The target is a DUF952 domain-containing protein from Euzebya.

Target sequence: MTAGPVIVHVIGRDEWAAVADVLAPASLEVEGFVHCADPDQVAGVIERYYADRDDLLLLQIDVGRVEAPIVREDTTGRGEAFPHVYGPIPRAAVVDVTPA

Starting nanobody binder, numbered sequentially: DVQLVESGGGLVQPGGSLRLSCAASGDIDGFYRMGWYRQAPGKQRELVATILLDGRAKYADSVKGRFTISRDNAKNTVYLQMNSLRPEDTAVYYCNARQDPWDPRGEEYWGQGTLVTVSS

Computed backbone of the complex, before any changes:
């Protein structure tokens, strides 16, 4: 019942509805990793990048169910590192879905 | 308003080299991700290379070892050095840029394209 450590992925409702066995957003192909955030970073991500969106979901991802490497990196140079997942995330690793 | 303008395309012999440039103009501070796509006649547009703000690059398998992407962040400009060109590289090359790292459906900018013809 109690989830282990989690990271969060922001996704649109339609995109989530289309996910079957694995979560593999376009960034995985184009950049090589999935963009995620630690729970305490989520509010800042929403405010900075998604302030005017009402179609977004927060996927709570159980780190223990993710086999791909998770690397905390600052790829923007803004002084804040985010967890990047270097591979597809099993749908089963998503342990909660809430509106953003 | 933001515009991406490609240059450097042209006619080149097999085995030759070309360097593409794409400069951004308009009221924008910069781009998280810049890149190049290409589209040959009758084919779908395909990713060629991308480069992130920190310089990390990713390449399509078909161009690895022959093409090098680079960027000048102060000029909001991305480059594609294309070496050992083959007839199969003939395509319109499009500059692409994304301002922010989050939400792959966020704002993307596309150039008008520059034609590269590799022919003997």
């Amino acid at each position: 019942m109690t989830a282990g450590p989690v990271i969060v992925h922001v996704i649109g409702r339609d995109e989530w509805a289309a996910v079957a066995d694995v979560l593999a957003p376009a960034s995985l192909e184009v950049e090589g990793f999935v963009h995620c955030a630690d729970p305490d970073q989520v509010a800042g991500v929403i405010e900075r990048y998604y302030a005017d969106r009402d179609d977004l979901l927060l996927l709570q991802i159980d780190v223990g169910r993710v086999e791909a490497p998770i690397v905390r990196e600052d790829t923007t140079g803004r002084g804040e590192a985010f967890p990047h997942v270097y591979g597809p995330i099993p749908r089963a690793a998503v342990v909660d879905v809430t509106p953003a | 308003d933001v515009q991406l303008v490609e240059s450097g395309g042209g006619l080149v012999q097999p085995g030759g080299s070309l360097r593409l440039s794409c400069a951004a103009s308009g009221d924008i501070d910069g781009f998280y991700r810049m890149g190049w796509y290409r589209q040959a006649p009758g084919k779908q547009r395909e990713l060629v290379a991308t480069i992130l703000l920190d310089g990390r690059a990713k390449y399509a398998d078909s161009v690895k070892g022959r093409f090098t992407i680079s960027r000048d962040n102060a000029k909001n400009t991305v480059y594609l050095q294309m070496n050992s060109l083959r007839p199969e590289d003939t395509a319109v090359y499009y500059c692409n840029a994304r301002q922010d790292p989050w939400d792959p459906r966020g704002e993307e900018y596309w150039g008008q394209g520059t034609l590269v013809t590799v022919s003997s």

All structures here, and all judgments of whether a change helps, harms or preserves binding, are computed rather than measured.

## Mutant 1: D103E and P104E

Both substitutions lie in the binder's CDR3. D103 touches target Y50 and forms a salt bridge with target R53, while P104 has no steady contact. The mutant ranks better than the start and becomes the incumbent. E103 turns toward target P25, A26 and S27, hydrogen-bonding to S27, and E104 takes over Y50 and R53. The loop probably benefits from reaching a new patch while keeping an acid beside the arginine.

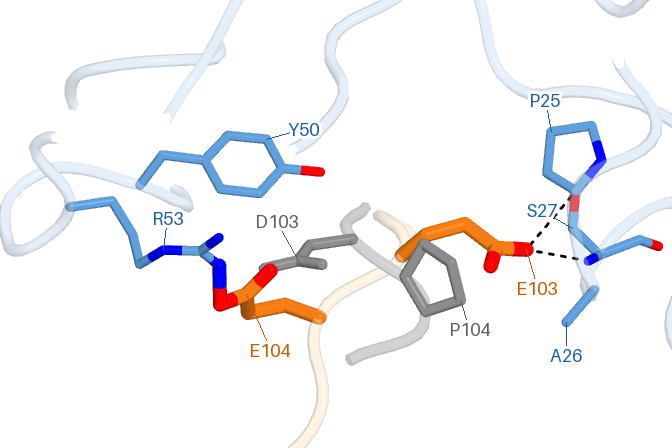
D103E and P104E near target P25, A26, S27, Y50 and R53, with old side chains gray, new ones orange and target residues blue. Dashes in these pictures mark polar contacts in a single prediction; the text counts only contacts that most of the models share.

## Mutant 2: R56H and P101V

In CDR2, R56 pairs with target E73 and hydrogen-bonds to Y86; in CDR3, P101 rests on target Y49 and T76. The modelled interface deteriorates, and the incumbent stays. H56 merely packs on Y86, V101 trades T76 for H35, and binder W102 loses target F82. Valine may hold the loop less firmly than proline, although either substitution could be responsible.

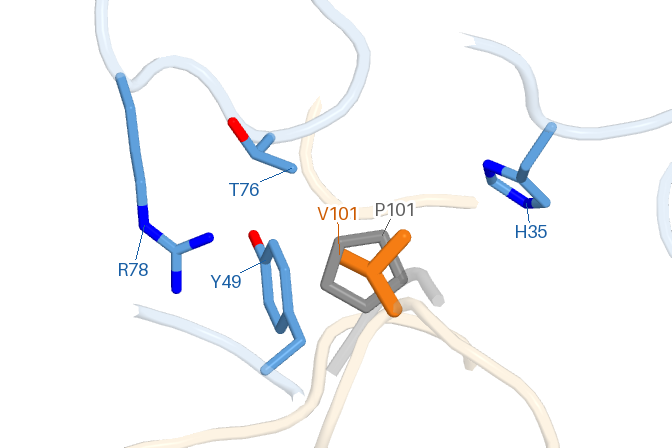
P101V with target H35, Y49, T76 and R78.

## Mutant 3: P101L and E104K

Leucine replaces the proline against target Y49 and T76, and lysine replaces the glutamate against target Y50 and R53. The mutant is predicted to bind far more weakly and is discarded. No reliable pose emerges, so contacts cannot explain the result. Repulsion between K104 and target R53 is plausible, as is a loss of loop shape.

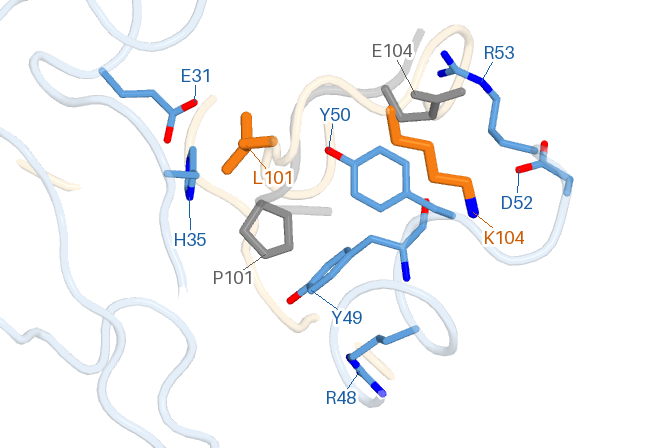
P101L and E104K with target H35, Y49, Y50 and R53 among the residues drawn.

## Mutant 4: P101N and W102V

Binder P101 touches target Y49 and T76, and W102 nestles among target H35, C36, V45, Y49, Y50 and F82. Replacing both is predicted to destabilize the complex greatly, so neither change is kept. N101 adds hydrogen bonds to H35 and Y49, but V102 reaches only the tyrosines, and binder E104 loses its bridge to target R53. Valine is probably too small for this largely aromatic pocket.

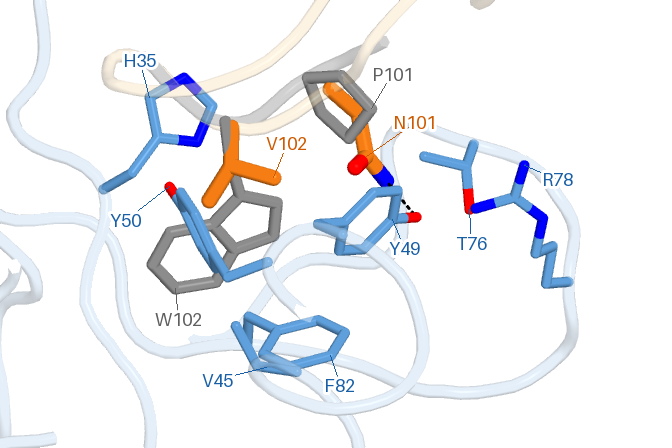
W102V and P101N with target H35, V45, Y49, Y50, T76 and F82.

## Mutant 5: P101T and E104D

Threonine replaces the proline on target Y49 and T76, while the acid paired with target R53 is shortened. This mutant ranks worse and is set aside. T101 keeps the proline's partners, and D104 retains the salt bridge and hydrogen-bonds to Y50, but lies near target E15. Binder Y32 also loses target H35. Acid-to-acid repulsion or a looser loop may account for the decline.

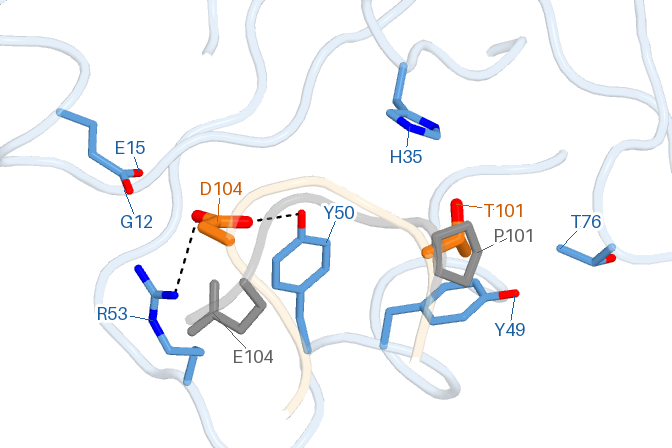
E104D and P101T with target E15, Y49, Y50, R53 and T76.

## Mutant 6: D54N and K58N

In CDR2, D54 touches target T75, while K58 lies along target E29, E31 and G32, hydrogen-bonding to the E29 backbone. The modelled interface improves, and this mutant becomes the incumbent. N54 adds a hydrogen bond to the backbone of target D74, and N58 bonds to the backbones of E29 and V30. Neutral amides appear to suit these exposed stretches of main chain, and N54 also removes a negative charge from an acidic neighborhood.

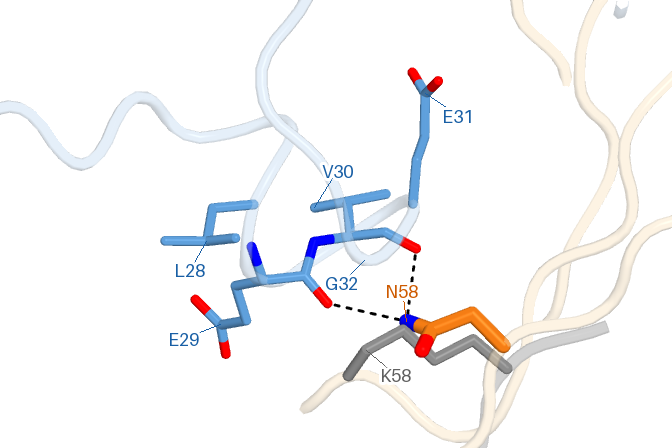
K58N with target L28, E29, V30, E31 and G32.

## Mutant 7: D100N

CDR3 residue D100 packs against target Y49. Its substitution alone is predicted to boost binding and is carried forward. N100 keeps the packing and hydrogen-bonds to the Y49 backbone, probably because an amide can donate a hydrogen where a carboxylate cannot. Further along the loop, binder E103 moves away from target E15 to engage Y50 and R53, and binder R105 pairs with target D55.

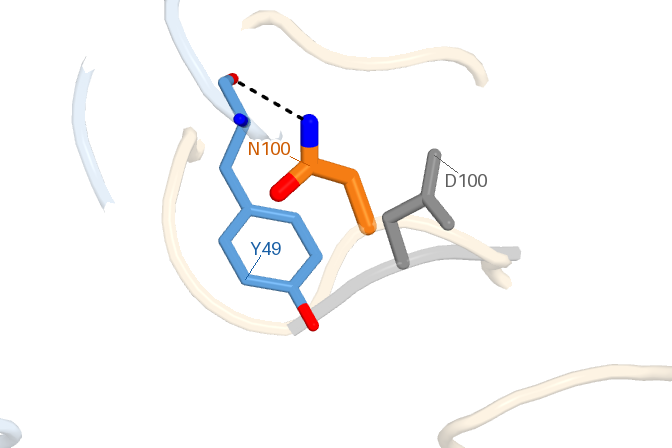
D100N with target Y49.

## Mutant 8: Y32F, L53D and N100R

In CDR1, Y32 hydrogen-bonds to target E31 and touches T75 and T76. Binder L53 in CDR2 rests on T76, and N100 bonds to the target Y49 backbone. The mutant ranks far worse, leaving the incumbent in place. F32 lacks the hydroxyl that bonded to E31, D53 puts a charge against T76, and R100 only grazes Y49. Binder P101 and E103 lose contacts too, suggesting a displaced CDR3, but the blame cannot be apportioned.

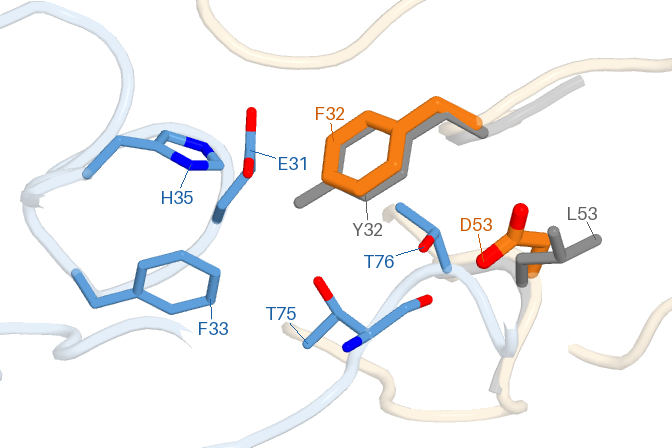
Y32F and L53D with target E31, F33, H35, T75 and T76.

## Mutant 9: R98K, E103D and R105G

Within CDR3, R98 has no steady contact, E103 engages target Y50 and R53, and R105 pairs with target D55 while lying against the like-charged R53. Predicted binding is essentially unchanged, and the incumbent stands. D103 keeps the glutamate's partners, whereas K98 and G105 make no lasting contact. Losing the attraction to D55 may be offset by relief of the repulsion from R53.

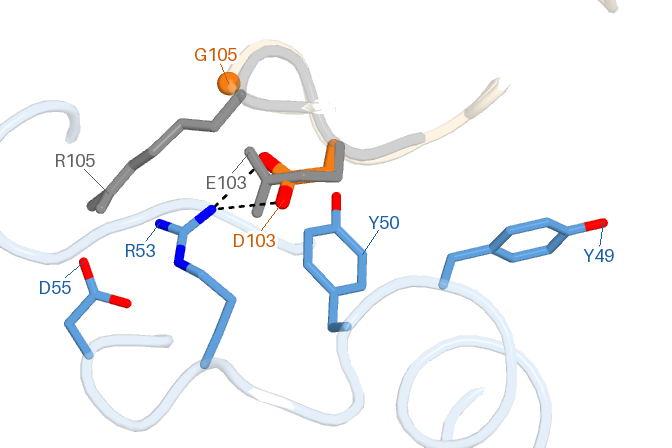
E103D and R105G with target Y49, Y50, R53 and D55.

## Mutant 10: L53A and R105G

Binder L53, on target T76, and R105, beside target R53 and D55, both shrink. The pair is predicted to diminish binding sharply and is dropped. A53 still touches T76, G105 brushes target Y49 and Y50, and binder E103 leaves Y50 and R53 for target S27. Since mutant 9 tolerates R105G, suspicion falls on the reduced bulk at binder position 53, although the accompanying substitutions differ.

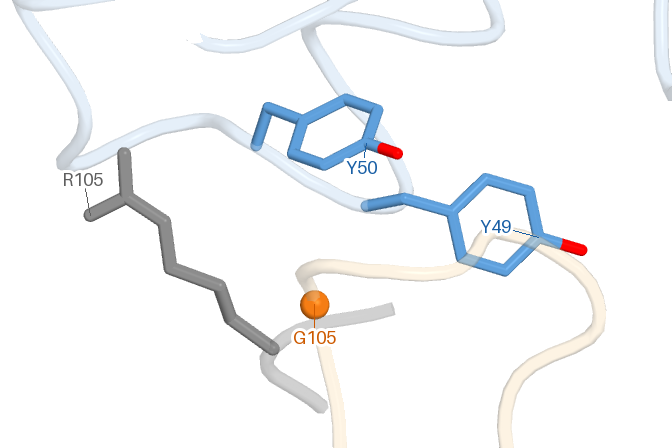
R105G with target Y49 and Y50, the old binder overlaid on the new pose.

## Mutant 11: Y32D, P101A and E103D

Binder Y32 contacts target E31, T75 and T76. P101 touches target Y49 and T76 and bonds through its backbone to H35, while E103 engages target Y50 and R53. The mutant ranks about level with the incumbent, which is retained. D32 forms a salt bridge with target R78, A101 scarcely reaches Y49, and the D103 backbone bonds to H35. Binder N100 switches its hydrogen bond from Y49 to R78. These new interactions may compensate for those lost.

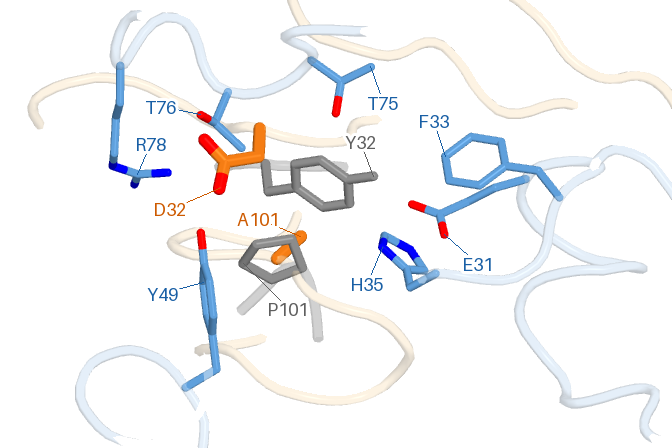
Y32D and P101A with target E31, H35, Y49, T75, T76 and R78.

## Mutant 12: T50V and N100L

Binder T50 in CDR2 and N100 in CDR3 hydrogen-bond to the backbones of target V30 and Y49, respectively. With these substitutions the modelled interface deteriorates, and neither is adopted. V50 and L100 pack on the same partners, but their nonpolar side chains cannot form the bonds, a likely cause of the decline. Binder P101 also loses its bond to target H35, and E103 leaves target Y50 and R53.

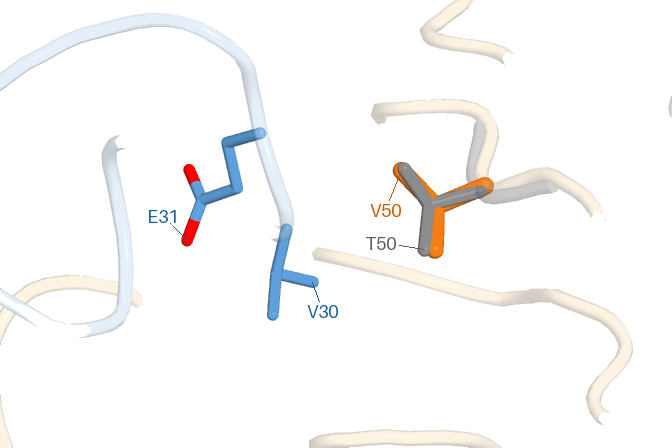
T50V with target V30 and E31.

## Mutant 13: R33G and N100K

CDR1 residue R33 packs on target V30 and forms a salt bridge with E31; binder N100 bonds to target Y49. Much weaker binding is predicted, and the incumbent remains. G33 makes no steady contact, K100 only skims target R48 and Y49, and binder W102 shifts from target H35 toward V30 and E31. Removing the charge partner of E31 is probably costly, and lysine may be unwelcome near R48.

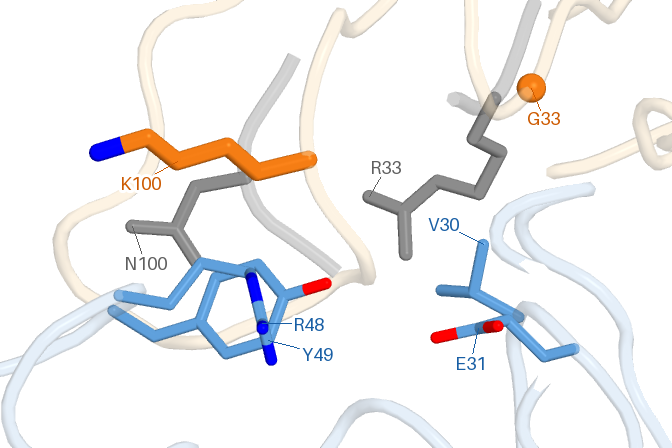
R33G and N100K with target V30, E31, R48 and Y49.

## Mutant 14: Y32H, N54S and R56L

Binder Y32 touches target E31, T75 and T76, N54 engages target D74 and T75, and R56 binds target E73 and Y86. The ranking hardly moves, so the incumbent is kept. H32 retains only T75, S54 makes a backbone-to-backbone hydrogen bond with T75, and L56 has just glancing contacts. The tolerance suggests that the Y32 hydrogen bond and the R56 salt bridge are not essential.

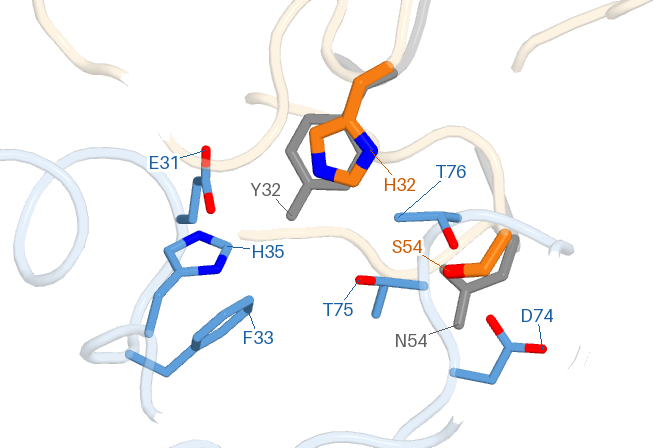
Y32H and N54S with target E31, D74, T75 and T76.

## Mutant 15: P101S

Binder P101 packs on target Y49 and T76, with its backbone bonded to H35. This single substitution is predicted to destabilize the complex severely and is rejected. S101 makes only faint contact with target S27, E31 and H35, while binder N100 loses its bond to Y49 and R105 its bridge to target D55. Proline probably both packs and shapes the loop; alanine may be tolerated in mutant 11 because other changes supply new contacts.

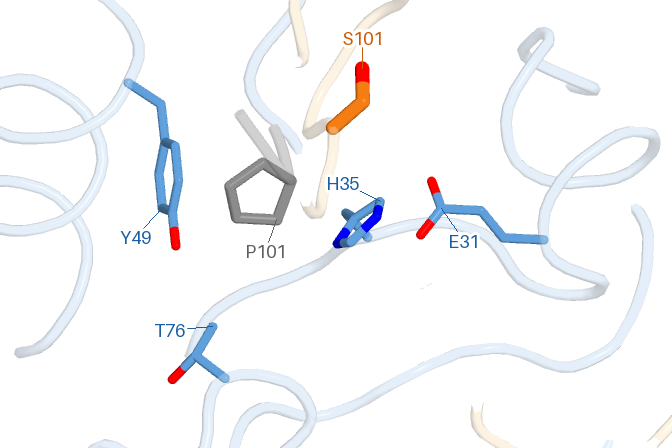
P101S with target E31, H35, Y49 and T76.

## Mutant 16: G30D, L53F and E103D

G30 in CDR1 has no steady contact, binder L53 rests on target T76, and E103 engages target Y50 and R53. The mutant is predicted to bind more tightly and becomes the incumbent. F53 covers both T76 and G77, and neighboring N54 gains a backbone-to-backbone bond with target T75. D103 keeps Y50 and R53 despite approaching target D52, while D30 remains out of contact. The broader aromatic surface is a plausible source of the gain, though it is not tested alone.

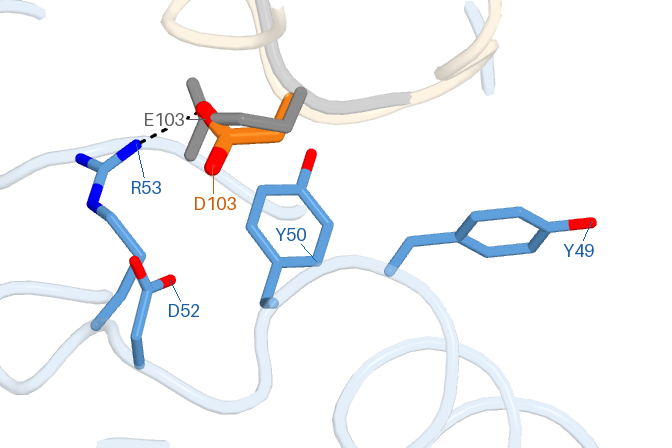
E103D with target Y49, Y50, D52 and R53.

## The resulting design

Mutant 16 is the best overall, ranking far better than the start with a confidently predicted interface. It carries G30D, L53F, D54N, K58N, D100N and P104E, while position 103 has returned to aspartate.

Final sequence: DVQLVESGGGLVQPGGSLRLSCAASGDIDDFYRMGWYRQAPGKQRELVATILFNGRANYADSVKGRFTISRDNAKNTVYLQMNSLRPEDTAVYYCNARQNPWDERGEEYWGQGTLVTVSS

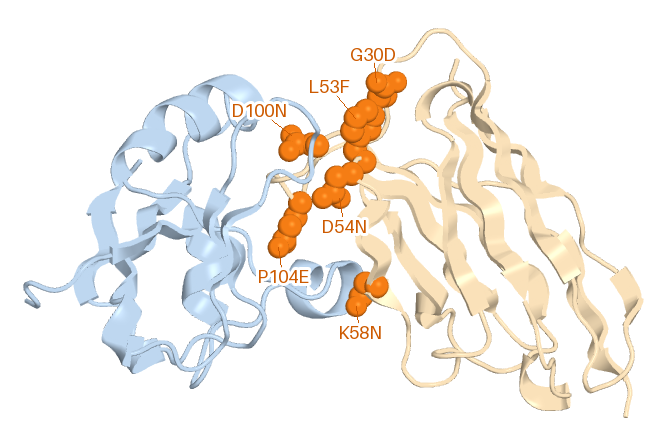
The final complex, with the target pale blue, the binder pale orange and side chains that differ from the start as orange spheres.

## What the target wants

In CDR3, the predictions favor a large aromatic residue, binder W102, in the pocket lined by target H35, C36, A37, V45, Y49, Y50 and F82. Proline at 101 supports it, and asparagine at 100 bonds to the Y49 backbone; these are the only two preferences backed by single substitutions. An acid at binder position 103 or 104 suits target R53, with D103 providing the final salt bridge.

In CDR1 and CDR2, the predictions favor binder R33 opposite target E31, a bulky hydrophobic side chain at 53 over target T76 and G77, and neutral hydrogen-bonding residues at 50, 54 and 58 for the backbones of target E29, V30 and D74. Binder positions 32, 56 and 105 appear more flexible.

The models argue against serine at binder position 101, and most other replacements there also accompany losses. On evidence from combined substitutions, they also disfavor shrinking binder residues 33, 53 or 102, placing an acid at 53 or a base at 100 or 104, and making 50 or 100 nonpolar.